Substitutions in a nanobody designed against a bacterial ParE-like toxin

The target was a bacterial protein containing a ParE-like toxin domain. Its sequence: MAIISLPTKRFWKCYWNLPGKIRTLADNSYKLWKEDPFHPSLKFEEIRPDIWRIKIGYRYRAIAKRYDNSVVWMWIGSHEDYNKLLGRV

The binder was a nanobody (VHH) of 121 residues, which started as: DVQLQESGGGSVQAGGSLTLSCTASGLTSGRNSFGWYRQAPGKERELIATIGTPVFINYKDSVQGRFIITRDNTGDNTKSTVTLQMNRLKPEDTAVYYCNTYDYKTDRETWGQGTRVTVSS

Co-folded model of the target and the binder:
């Protein structure tokens, strides 16, 4: 596998639906993630087998599937939609 | 309609550098990602670099550290220029290079016509 991080089309569609200020926060979080994926502020944590999450500000989350040498960003959205996606509401 | 025009191809000695440009026009929303592909003689076209936003950039391993993709953000949302700076070129980089864009609002993909790069020993 030659690509370390590749967002999906679903991720991009979700990303462009975010408010502009949140897109800026997402960009900054991604920059930090690339430099230090386990920086405490990101809360980059496994939530299900091979499914990882980061925090984007207080109210937003992104989800990735993690492989041996790569991460695929699958989704980004509000904390409320994240809870629905995970079946918590 | 979106149109892409590649430029900057040519011949260079191994170890040299070239800069490719992709000028896009007719963009509708600025919700595009761009990619550079290449096709060597007798090979399938392969994706070598993508740029979704200025911070969401990915490279194929064979070009990582040698190639740099950038995208300017102009005040005109209908146009954009994407650049591929190619350093430490190898004969294996010889190919026709294509620019590609994907519009996430309309789900449309557009390709350029290609620009030829030849790297000689």

The site combined a helical surface (target K9, W12, K13, Y15, W16, N17, D27, Y30, K31 and K34) with strand residues I4, S5, P7 and W73. Numbering is sequential along each chain and follows no antibody scheme. All structures and outcomes here were predicted by scoring modelled interfaces, and none was measured.

In the starting model, the nanobody's CDR1 rested R31 on target W16. CDR2 placed T53, V55 and F56 against the helical surface, while N58 hydrogen-bonded to the backbone of target S5. CDR3 laid Y102 and Y104 on the helix bearing target K9, and D107 formed a salt bridge with target K13. Each design was compared with the parent sequence, meaning the best one up to that point.

1. T53→I, in CDR2, was strongly disfavored by the calculation. The threonine had packed against target W12 and Y15, whereas the isoleucine variant could not be placed on the target with confidence. Both residues are β-branched, but isoleucine is larger and has no hydroxyl, so this spot may have been short of room or suited to some polarity.

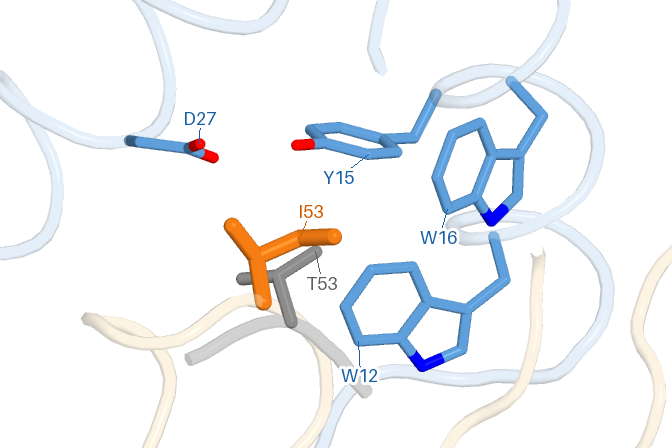
T53→I beside target W12, Y15, W16 and D27, with the old side chain in gray, the new one in orange and target residues in blue. In every panel, a dashed line is a polar contact in that particular model; a bond that most other predictions lack is treated as absent in the text.

2. T53→Y and F56→H in CDR2, together with Y104→W in CDR3, gave a design inferior by the score. All three original residues had touched target W12, and no reliable complex emerged after their replacement. Larger rings at 53 and 104 could have crowded that tryptophan, and histidine is more polar than phenylalanine, but the effects could not be separated.

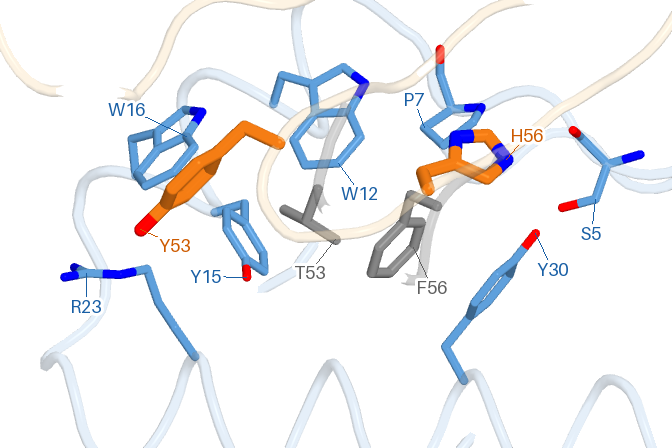
F56→H and T53→Y laid onto the parent's pose, with target S5, P7, W12, Y15, W16, R23 and Y30.

3. The calculation disfavored Y59→E, in CDR2. The tyrosine had made no persistent contact with the target, yet with glutamate the binding mode became uncertain, so the contacts offered no explanation. The ring may have supported the nanobody's own structure near the loop.

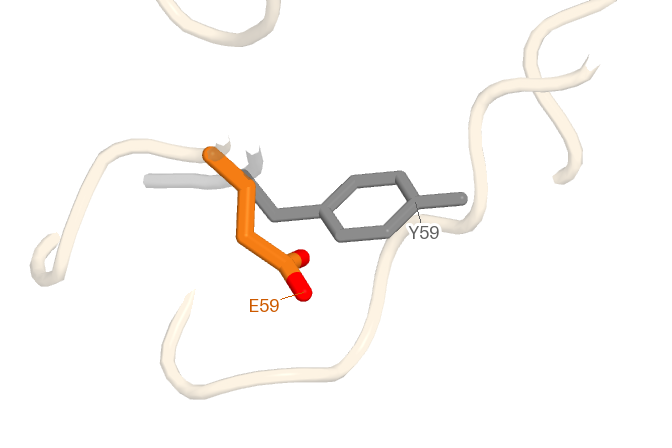
Y59→E, with no target residue near enough to be drawn.

4. Y104→I, in CDR3, was far inferior by the score. The tyrosine had lain against target K9, W12, K13 and W16, and the variant had no dependable placement. A broad ring can meet both tryptophan rings and the aliphatic stems of lysines, and isoleucine probably could not span that surface.

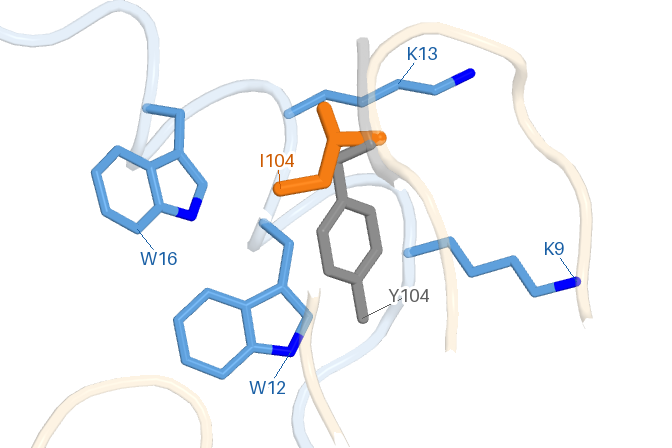
Y104→I among target K9, W12, K13 and W16.

5. With F56→Y, in CDR2, the score was essentially unchanged. Phenylalanine had packed on target P7, F11, W12, D27 and Y30. Tyrosine kept most of this, exchanged P7 for Y15, and hydrogen-bonded to D27 and the backbone of A26. The new bonds may only have repaid the cost of taking a hydroxyl out of water, and the starting sequence remained the parent.

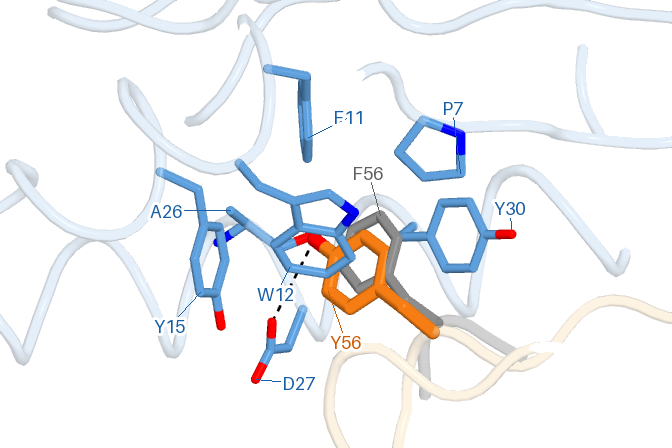
F56→Y with target P7, F11, W12, Y15, A26, D27 and Y30.

6. G30→P, in CDR1, was favored by the calculation and entered the parent sequence. Glycine and proline each only grazed target W16, so direct contact did not account for the gain. Replacing a flexible glycine may instead have steadied the loop beside the nanobody's R31.

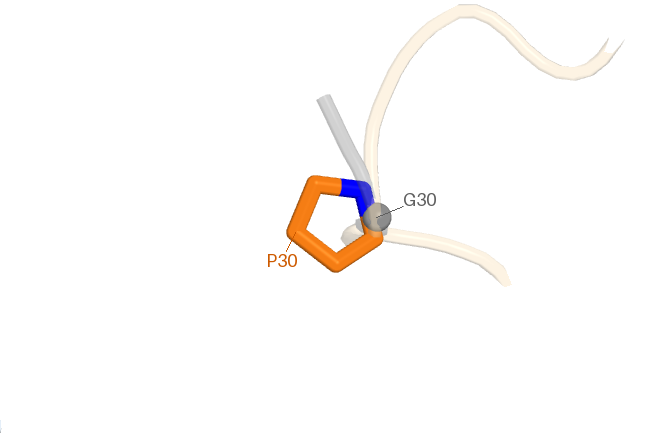
G30→P, with no target residue within drawing range.

7. I57→E, in CDR2, scored about level with the parent and was not kept. Isoleucine had hydrogen-bonded to target K34 through its backbone. Glutamate formed a salt bridge with that lysine, and the backbone of nanobody V55 picked up a hydrogen bond to it. Charge pairs near solvent often yield little, because water already satisfies both partners.

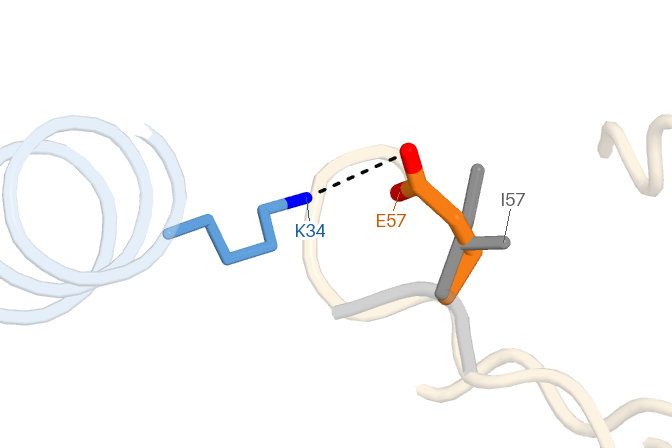
I57→E next to target K34.

8. F56→I proved superior by the score and was carried forward alongside P30. In the parent, phenylalanine had packed on target F11, W12, D27 and Y30, of which isoleucine retained only W12 and Y30. The smaller footprint did not explain the improvement, though it suggested that nonpolar packing against these aromatics did not require a ring.

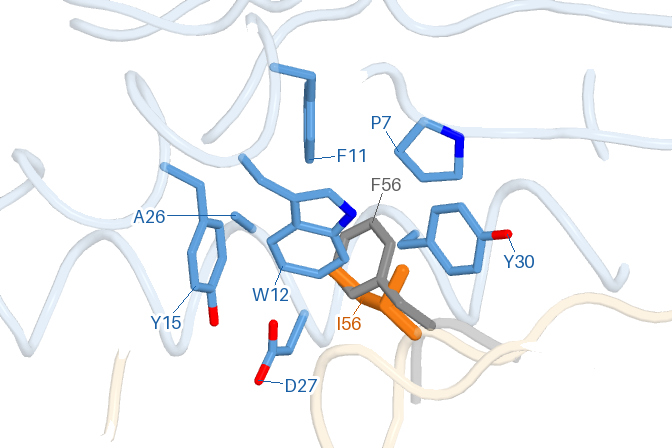
F56→I with target P7, F11, W12, Y15, A26, D27 and Y30.

9. The combination of P30→G in CDR1 with G52→Y and T53→I in CDR2 was heavily disfavored by the calculation. Previously P30 had brushed target W16, G52 had brushed W12 and W16, and T53 had packed on W12 and Y15. The variant yielded no trustworthy complex. It undid an earlier gain and repeated a substitution that had fared badly alone, so it said little about Y52.

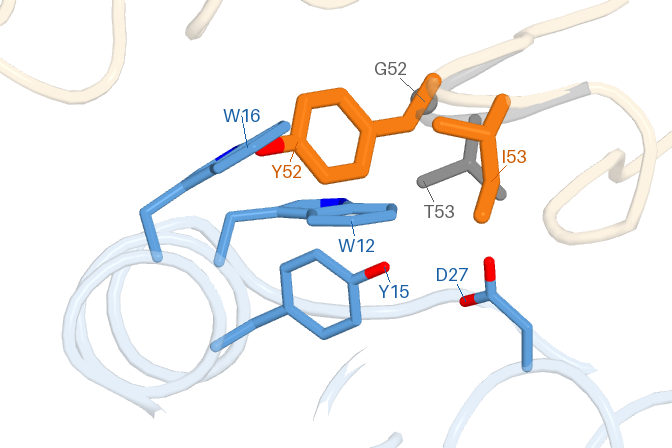
T53→I and G52→Y laid onto the parent's pose, with target W12, Y15, W16 and D27.

10. T53→I alone, now in the parent carrying P30 and I56, was again far inferior by the score. Threonine's packing on target W12 and Y15 once more gave way to an unresolved binding mode. The same result in two backgrounds pointed to a local preference for threonine, and this substitution could have sufficed for the outcome of design 9.

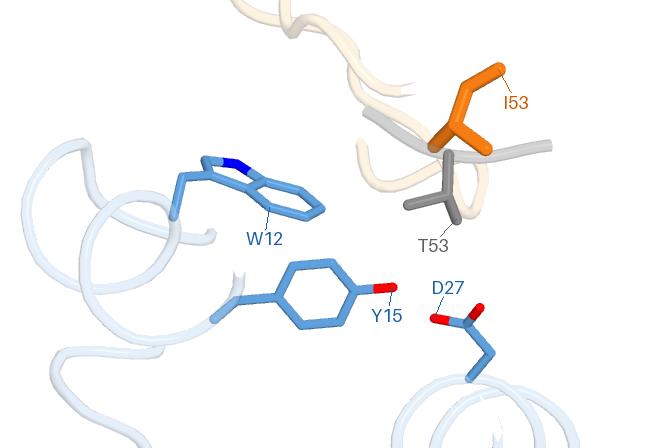
T53→I against target W12, Y15 and D27.

11. The calculation strongly disfavored N32→W, N58→F and Y102→Q, spread across the three CDRs. N32 had skimmed target W16, but tryptophan found no steady partner. N58 had packed on target S5 and hydrogen-bonded to S5 and Y30, whereas phenylalanine packed on L6 instead. Y102 had rested on target K9, which glutamine scarcely reached. Nanobody T53 gained contact with target W16, and I57 lost its backbone bond to K34. Any of the three substitutions could have been responsible.

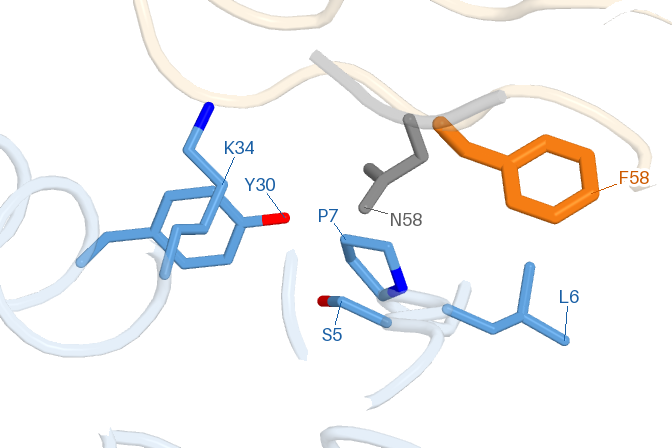
N58→F with target S5, L6, P7, Y30 and K34.

12. V55→L, in CDR2, came out inferior by the score. Both side chains packed on target D27, and the variant added a contact between framework L47 and target L6, so the contacts left the decline unexplained. The shorter, β-branched valine may simply have fitted this polar edge of the helix better.

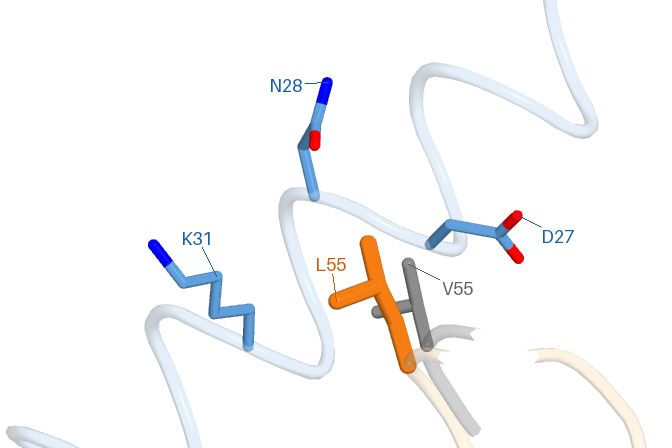
V55→L near target D27, N28 and K31.

13. Y104→V was sharply disfavored by the calculation. As with isoleucine, removing the ring that covered target K9, W12, K13 and W16 left the complex poorly defined. Together these designs suggested that hydrophobicity was not enough here, and that tyrosine's reach and flat face mattered.

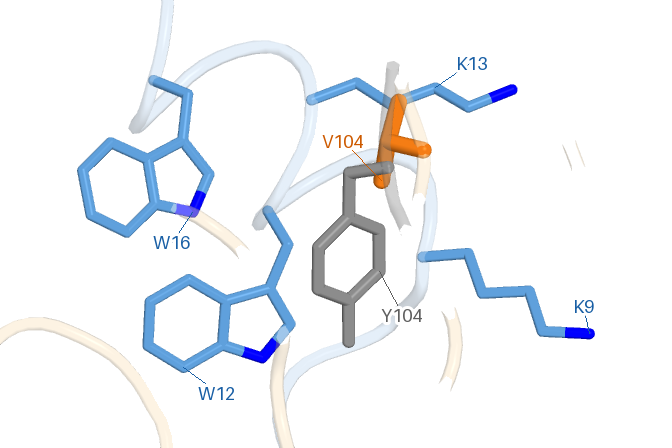
Y104→V laid onto the parent's pose, with target K9, W12, K13 and W16.

14. I57→M made no appreciable difference to the score, and isoleucine stayed. Methionine preserved the backbone hydrogen bond to target K34 and added one to Y30. Since isoleucine, glutamate and methionine all fared alike, the side chain at this position appeared to matter little.

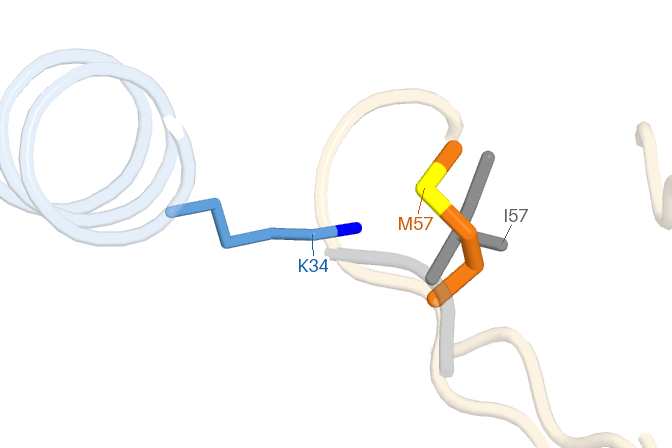
I57→M next to target K34.

15. P30→A was neither favored nor disfavored by the calculation, so proline was retained. Alanine, too, made only glancing contact with target W16. This suggested that the gain in design 6 had come from giving up glycine's backbone freedom, with no special need for the proline ring.

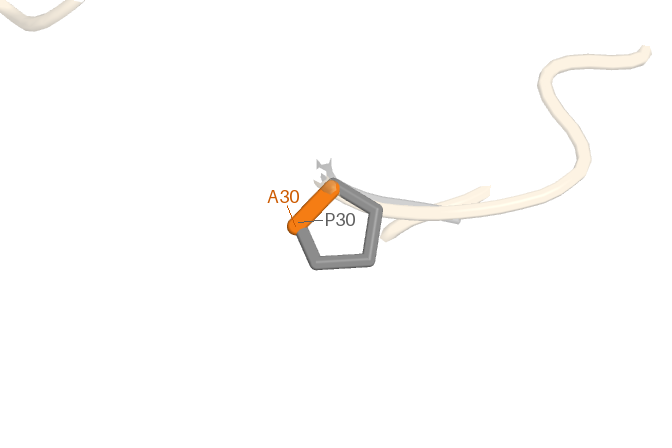
P30→A, with no target residue close enough to appear.

16. G52→Y, I56→F and N58→I, all in CDR2, were together far superior by the score and became the new parent sequence. Where glycine had only grazed target W12 and W16, Y52 packed on P7 and W12. The restored F56 kept isoleucine's contacts with target W12 and Y30 and also reached S5, P7 and W73, a different footprint from its earlier one. I58 still packed on target S5 but gave up asparagine's hydrogen bonds to S5 and Y30. The backbone bond from nanobody I57 to target K34 and the contact of D61 with target I4 were also lost. Broader packing across the helices and strands plausibly outweighed these losses, although no substitution could be credited individually.

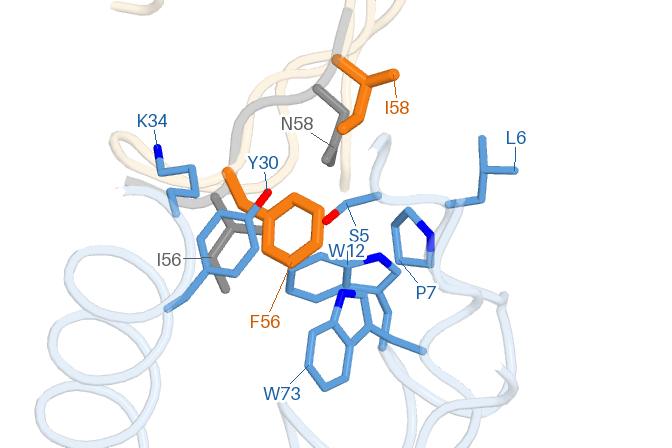
I56→F and N58→I with target S5, L6, P7, W12, Y30, K34 and W73.

Design 16 was the best overall, far superior to the start by the score and with a confidently predicted interface. Because position 56 had returned to phenylalanine, its net substitutions were G30→P, G52→Y and N58→I. Its sequence: DVQLQESGGGSVQAGGSLTLSCTASGLTSPRNSFGWYRQAPGKERELIATIYTPVFIIYKDSVQGRFIITRDNTGDNTKSTVTLQMNRLKPEDTAVYYCNTYDYKTDRETWGQGTRVTVSS

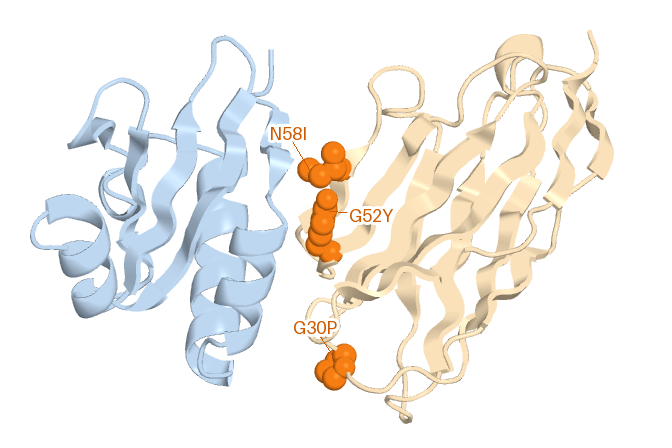
The final complex, with the target in pale blue, the nanobody in pale orange and side chains that differ from the start as orange spheres.

The predictions favored a binder that surrounded target W12 with close packing from Y52, T53, F56 and Y104. They favored threonine at 53, against target W12 and Y15, and tyrosine at 104, across target K9, W12, K13 and W16. Position 56 suited a largely nonpolar side chain: isoleucine was preferred beside G52 and N58, but the best design used phenylalanine with Y52 and I58, a set that reached target S5, P7 and W73. At the edges, the calculation preferred valine at 55 near target D27, and proline or alanine at 30. The best model also kept R31 on target W16, Y102 on K9 and the salt bridge from D107 to K13, though none was tested alone.

The predictions argued against isoleucine at 53, smaller aliphatic residues at 104, leucine at 55 and glutamate at 59. Extra hydrogen bonds or a salt bridge from positions 56 and 57 brought no computed advantage, which suggested that this site rewarded well-fitted packing more than added polar contacts.